# A minibinder on the helical face of an Hpt domain

The binder covers a mostly helical surface of an Hpt domain-containing protein from unclassified Synechococcaceae, where nonpolar side chains lie among polar and charged ones.

Target sequence: MNGFLESDLFSALPPIPPPSLINWERLRHIAGVDPDFPRVLVQAFVDNGLEQLALLHQALQDQDLSQLAVLAHGLRGSGGNVGSEAFEGLAQRLEGLVHPLVHPLVHPERTEPAPIALEGIPAIQEALIAQAGSLVDEMEAMLHSIEQELRSTDD

Starting binder: LRALLGARKRLRSFVDVILDGDDDDDDDEFFVALRKIKKEFSGLSKEELREIIKEFMRELARLRARR

Computed backbone of the complex, before any changes:
């Protein structure tokens, strides 16, 4: 068995960092000499994001497709603003997922000769709403992971 | 408390500049606005500054949603 002690994690000088949820170097660059400002910004981002995700959960329950699209668009902007490519990516996937739910008549030529499509359209919409819910849960978990990172580095 | 009430009005002007930029450099304008907020409210505690920034982000998200 090649144990971790024999591989000696200390001898692997450049630890390969996990994919960063927050681009801390970019935020520190903007913060200048104030080492606390990046943490203040990221906490504000987490707090606002959780509020918006709660609105998204409500929109999912109400099947309010227009609100889903609007909130997803705003969350994508928020992620981009703080340099969270991972969060922005999830929001972008959510936005792309709900787009067909808002515009179900993208193919007007196929309005009615699809009797299976009529049964399939409600089932497809339910599946897409469930997938949107999973993405929202994933985004919420990511915000909690970011908050956990803040707390573990908070002396 | 009065600082937060006056801050909302000033925060809206920062948001309007970002949204009026209307180009792909919204992130740069966002960080310019954050530097101005940090400077403008430098006398506040960390908790108060966090609330100001949270309000800024909430207002920005709200106005983006209207676009």
């Amino acid at each position: 068995m090649n144990g971790f002690l024999e591989s000696d994690l200390f001898s692997a000088l450049p630890p390969i960092p996990p994919p960063s949820l927050i681009n801390w170097e970019r935020l520190r660059h903007i913060a200048g000499v104030d080492p606390d400002f990046p943490r203040v910004l990221v906490q504000a981002f987490v707090d606002n994001g959780l509020e918006q995700l709660a609105l998204l959960h409500q929109a999912l329950q109400d099947q309010d497709l227009s609100q889903l699209a609007v909130l997803a668009h705003g969350l994508r902007g928020s992620g981009g603003n703080v340099g969270s490519e991972a969060f922005e990516g999830l929001a972008q996937r959510l936005e792309g997922l709900v787009h067909p739910l808002v515009h179900p008549l993208v193919h007007p030529e196929r309005t009615e000769p699809a009797p299976i499509a009529l049964e399939g359209i409600p089932a497809i919409q339910e599946a897409l709403i469930a997938q949107a819910g999973s993405l929202v849960d994933e985004m919420e978990a990511m915000l909690h992971s970011i908050e956990q990172e803040l707390r573990s580095t908070d002396d | 408390l009065r600082a937060l009430l006056g801050a909302r009005k000033r925060l809206r002007s920062f948001v309007d500049v970002i949204l009026d930029g209307d180009d792909d450099d919204d992130d740069d304008e966002f960080f310019v606005a954050l530097r101005k907020i940090k400077k403008e409210f430098s006398g506040l505690s960390k908790e108060e500054l966090r609330e100001i920034i949270k309000e800024f982000m909430r207002e920005l998200a709200r106005l983006r949603a209207r676009r």

Each trial mutates the parent sequence, meaning the best binder so far, and is compared with it. The structures are computer models, and every verdict on binding is a prediction from them, not a measurement.

## Across the binding face

Trial 1. What follows from F31E in the binder's second helix and A61N in its third?

Prediction: The pair comes out ahead and is carried forward. E31 keeps the old ring's contact with target I30 but loses target R26. Where alanine made no steady contact, N61 lies against target G74 and hydrogen-bonds to S78. That bond may help, though neither mutation is tested alone.

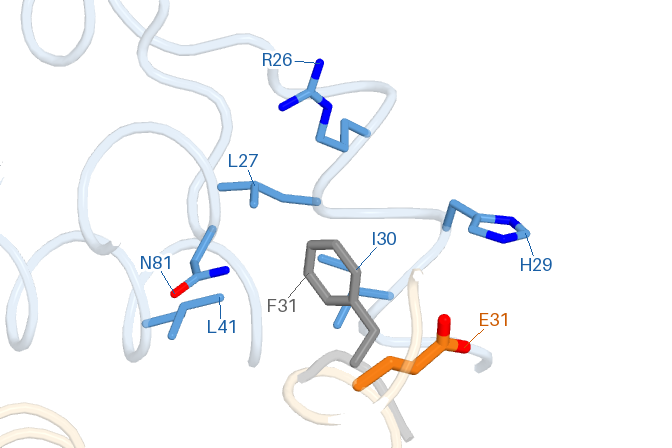
F31E near target R26 and I30, with the old side chain gray, the new one orange and target residues blue. Dashes in these pictures mark polar contacts in a single prediction; the description keeps to bonds found in a majority of the models.

Trial 2. How do L49F, N61T and A65M, all in the third helix, compare?

Prediction: Binding is essentially unchanged, so the parent stays. T61 keeps the bond to target S78 and adds one to N48, while M65 extends over target Q52, V70 and L71. F49 holds target F37 but loses V40, and other contacts along the helix lapse. Gains and losses may cancel.

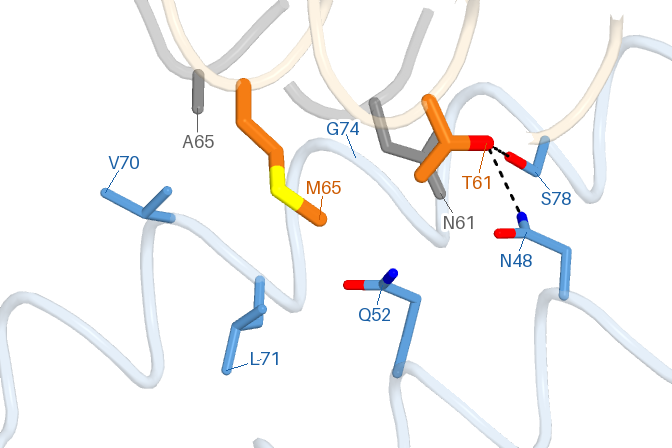
N61T and A65M among target N48, Q52, V70, L71, G74 and S78.

Trial 3. What does A65K do near the binder's C-terminus?

Prediction: It finishes level with the parent and is not kept. Alanine only grazes target V70, whereas lysine rests against it. The extra contact appears to be worth little.

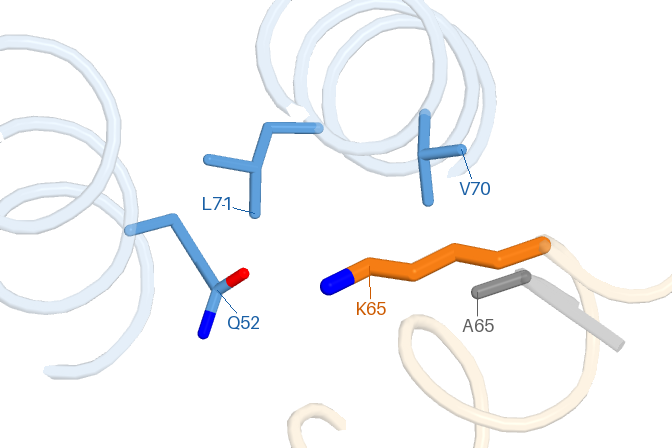
A65K beside target Q52, V70 and L71.

## Around target F37, L41 and F45

Trial 4. What happens with K38F, M57H and A65M?

Prediction: The variant falls far behind and is dropped, with no reliable bound structure. In the parent, K38 hydrogen-bonds to the backbone of target A31, which phenylalanine's side chain cannot do. M57 meets target L41, F45 and N48, a largely nonpolar site that may suit histidine poorly. A65M is less suspect, having appeared in trial 2.

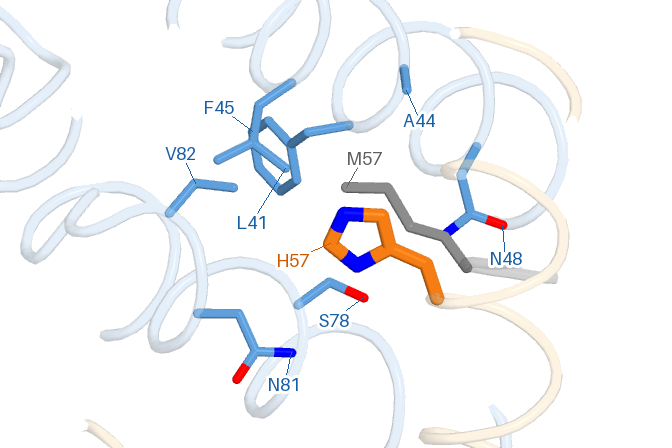
M57H at the site lined by target L41, F45 and N48.

Trial 5. And M57F by itself?

Prediction: Binding is improved, and this becomes the parent. The ring keeps methionine's partners and also reaches target A44, S78 and V82, while binder N61 gains a hydrogen bond to target N48. A broad nonpolar ring probably fills this site more completely.

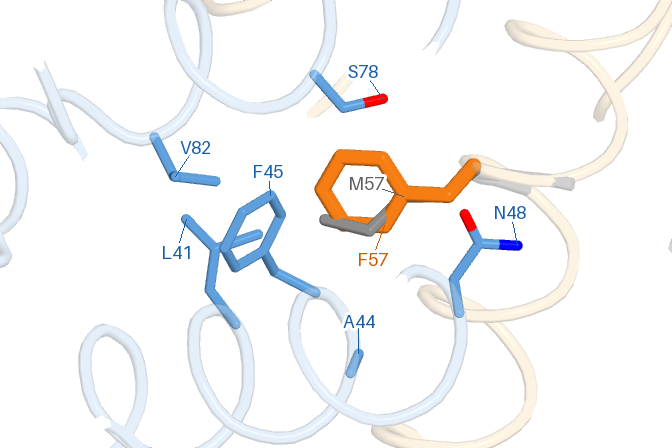
M57F among target L41, A44, F45, N48, S78 and V82.

Trial 6. What comes of I53V and L60V in the third helix?

Prediction: The variant comes out behind and is set aside. V53 meets target F37, L41 and A44, just as isoleucine does, while V60 loses leucine's faint contact with target N81. These small changes do not clearly explain the result.

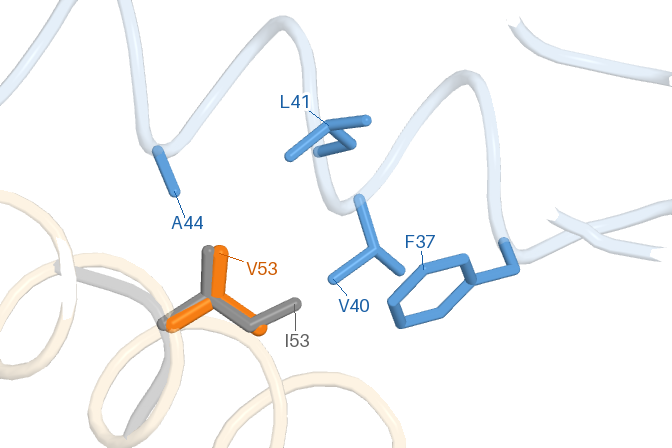
I53V facing target F37, V40, L41 and A44.

Trial 7. How does the same helix respond to I53F, R58V and L60F?

Prediction: Binding is greatly reduced, so the parent stands. F53 adds target V40 to isoleucine's partners, and F60, like leucine, only brushes target N81. V58 cannot make arginine's salt bridge with target E51. That loss or crowding at 53 could be responsible.

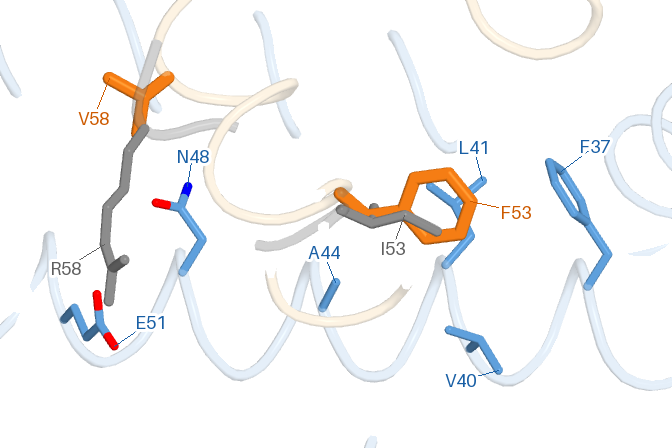
I53F and R58V near target F37, V40, L41, A44, N48 and E51.

## The flanks and the central patch

Trial 8. What is the effect of K38R in the second helix and R64N in the third?

Prediction: The pair trails the parent and is discarded. R38 keeps lysine's bond to the backbone of target A31 and adds one to that of I30. N64 gives up arginine's packing against target G74 and G77 and its bond to N81. Weaker coverage of that glycine-rich stretch is a possible cause.

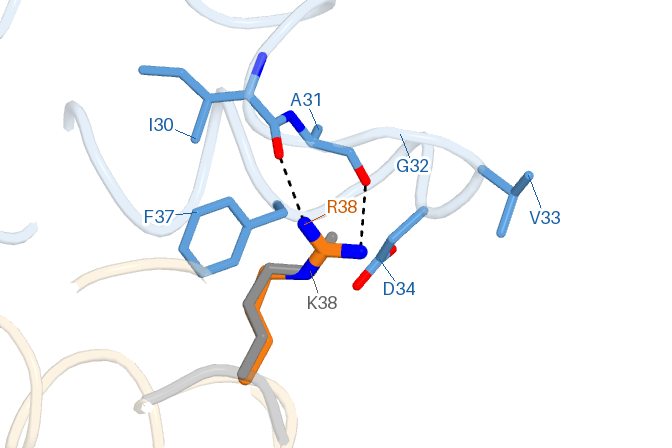
K38R beside target I30, A31, D34 and F37.

Trial 9. Where do E31D, R50E, F57H and R64H leave the design?

Prediction: It ends up far behind, without a trustworthy bound structure, and is rejected. In the parent, E31 touches target I30, R50 pairs with target D47, and R64 lies over target G74 and G77. E50 could repel D47, while H57 makes the nonpolar site polar. Histidine at 57 is shared with trial 4, which raises suspicion without proving it.

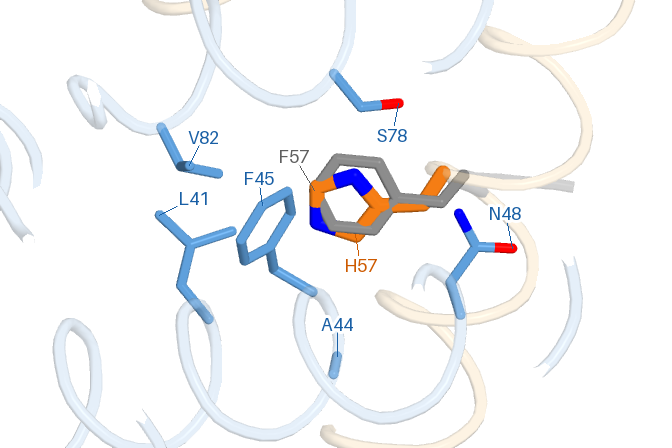
F57H at the site formed by target L41, A44, F45 and V82.

Trial 10. What does L49F do alone?

Prediction: Binding is reduced, and the parent is retained. Both side chains meet target F37 and V40, but binder I53 now loses target F37, and binder R50 loses its salt bridge to target D47. The ring may disturb its neighbours in this sequence.

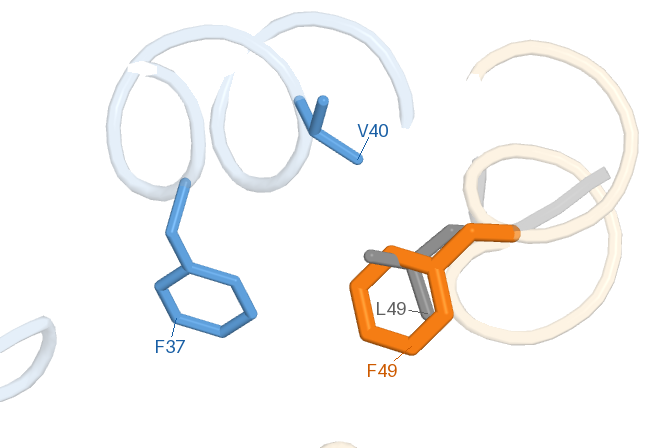
L49F against target F37 and V40.

## Around target I30 and N81

Trial 11. How does L34A in the second helix fare?

Prediction: Binding is about the same, so the parent stays. Leucine contacts target I30, F37 and L41, while alanine only skims the first two. Binder F30 picks up target I30 and L41, perhaps compensating.

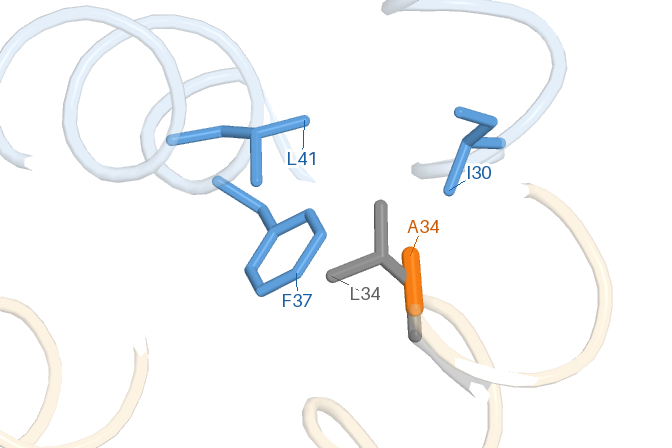
L34A facing target I30, F37 and L41.

Trial 12. What about the loop mutation D26E together with E31D, L34F and L60F?

Prediction: This set comes out behind and is not adopted. D31 gains a salt bridge with target R26, F34 keeps leucine's partners, and F60 reaches target G77 and S78. However, binder residues 26 and 64 both lose hydrogen bonds to target N81. The cost cannot be assigned to one mutation.

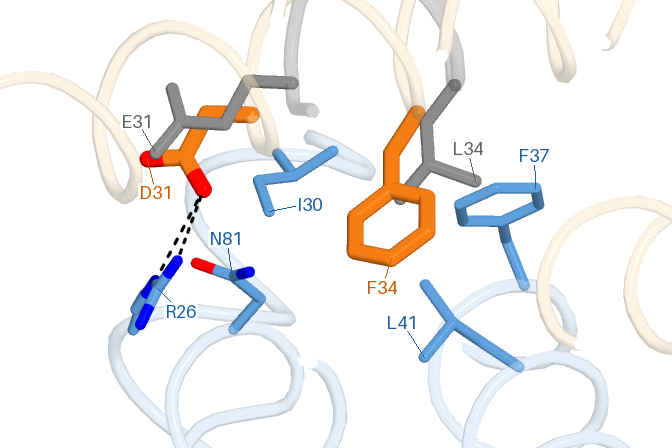
L34F and E31D near target R26, I30, F37 and L41.

Trial 13. Does F30L in the second helix make a difference?

Prediction: It roughly ties with the parent and is not carried forward. Leucine lies against target N81 as phenylalanine does, suggesting that this contact needs no aromatic ring.

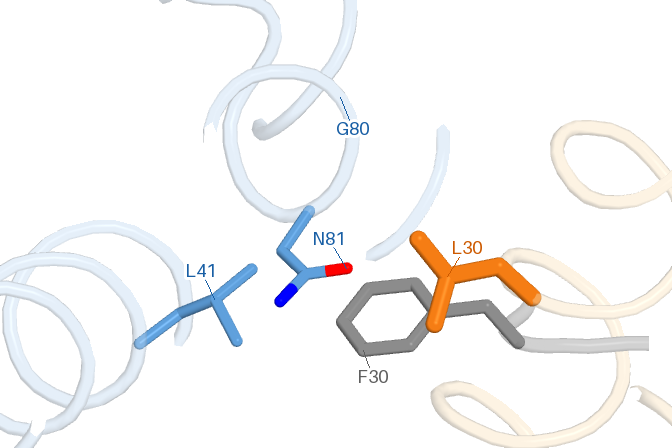
F30L near target L41, G80 and N81.

Trial 14. What results from L34A with L63R, R64L and R67Q at the C-terminal end?

Prediction: The variant comes out ahead and becomes the parent. A34 keeps only target I30, and binder F30 spreads onto target I30, L41 and V82. L64 loses arginine's bond to target N81 but still covers G77, where the lack of a side chain may favor close nonpolar packing. Position 63 still makes no steady contact, and Q67 newly grazes target H73. Since L34A alone is neutral, the other mutations probably contribute.

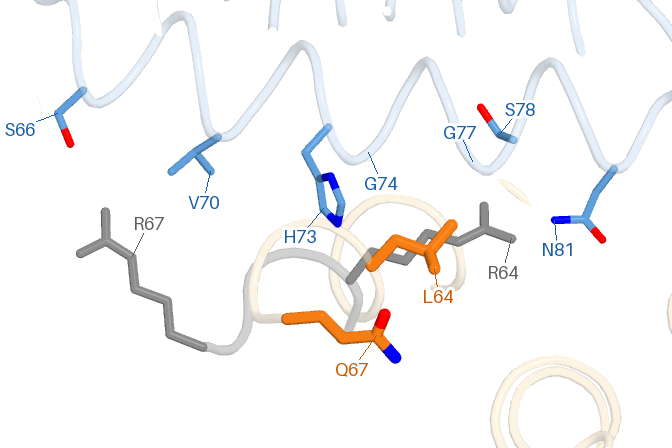
R64L and R67Q near target H73, G74, G77 and N81.

Trial 15. How are F30Y and E31N received?

Prediction: Binding is sharply reduced, and neither is kept. Y30 retains target L41, N81 and V82 but loses I30. N31 still touches target I30 but lacks glutamate's hydrogen bond to H29, and binder R35 loses its bonds to the backbone of both. A hydroxyl in nonpolar surroundings, or the lost charge, may unsettle this corner.

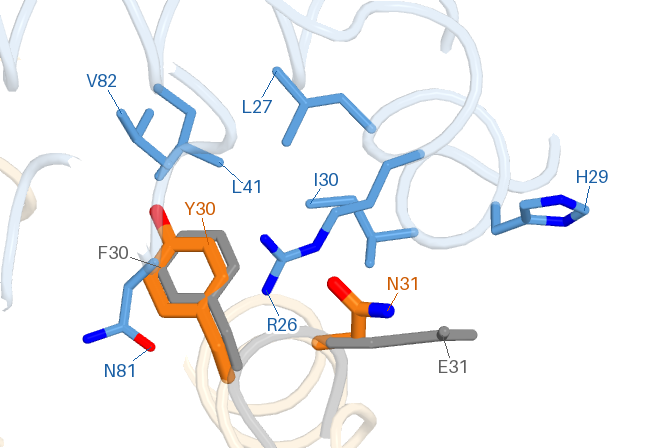
F30Y and E31N among target H29, I30, L41, N81 and V82.

## Along target V40, A44 and N48

Trial 16. What do L49F, I53V and K54L do together in the third helix?

Prediction: Binding is improved, and all three are kept. F49 holds target F37 and V40, while V53 trades target F37 for V40 and keeps L41 and A44. L54 gives up lysine's salt bridge to target E51, keeps D47 and N48, and adds A44. L49F and I53V each appear in earlier variants that fall behind, so either leucine's nonpolar packing matters or the smaller valine makes room for the ring.

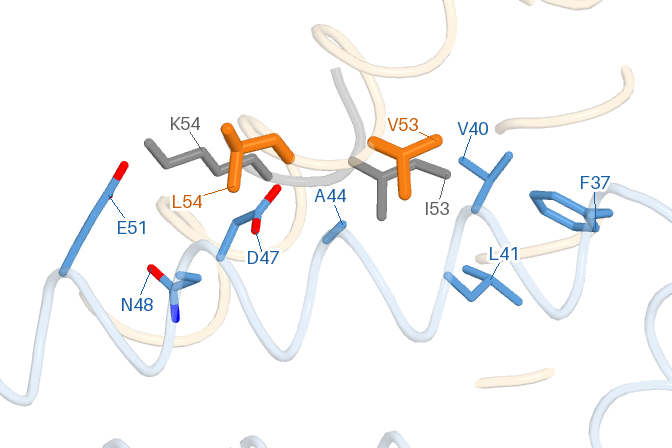
I53V and K54L along target V40, L41, A44, D47 and N48.

## What this target wants

The design from trial 16 is the best overall. It has a confidently modelled interface and is predicted to bind far better than the start.

Final binder: LRALLGARKRLRSFVDVILDGDDDDDDDEFEVAARKIKKEFSGLSKEEFREIVLEFFRELNRRLARQ

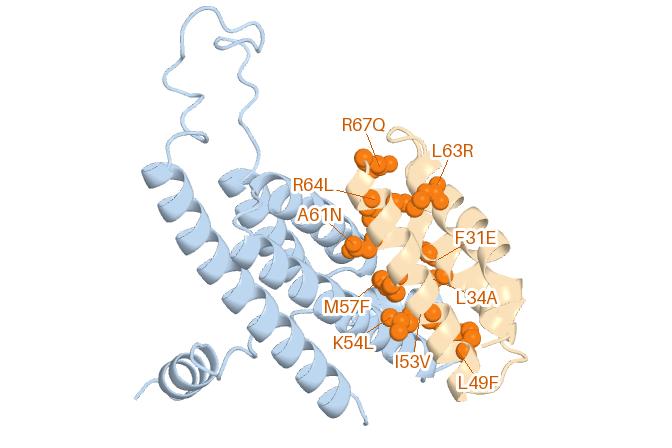
The final complex, with the target pale blue, the binder pale orange and side chains that differ from the start as orange spheres.

The predictions favor a nonpolar strip on the binder's third helix. The clearest preference is phenylalanine at 57, against target L41, A44, F45 and V82. F49, V53 and L54 extend the strip as a group, and L64 covers target G77. In the second helix, position 30 accepts phenylalanine or leucine, and alanine suffices at 34.

Around that strip, the favored models place polar side chains. Binder N61 hydrogen-bonds to target Q52 and S78, R58 pairs with target E51, K38 pairs with target D34, and R35 bonds to the backbone of target H29 and I30. Extra bulk at 65 brings no evident gain.

The predictions argue against histidine at 57, F30Y with E31N, and I53F with R58V and L60F, although each is seen only among several mutations. They also disfavor phenylalanine at 49 with its neighbours left unchanged.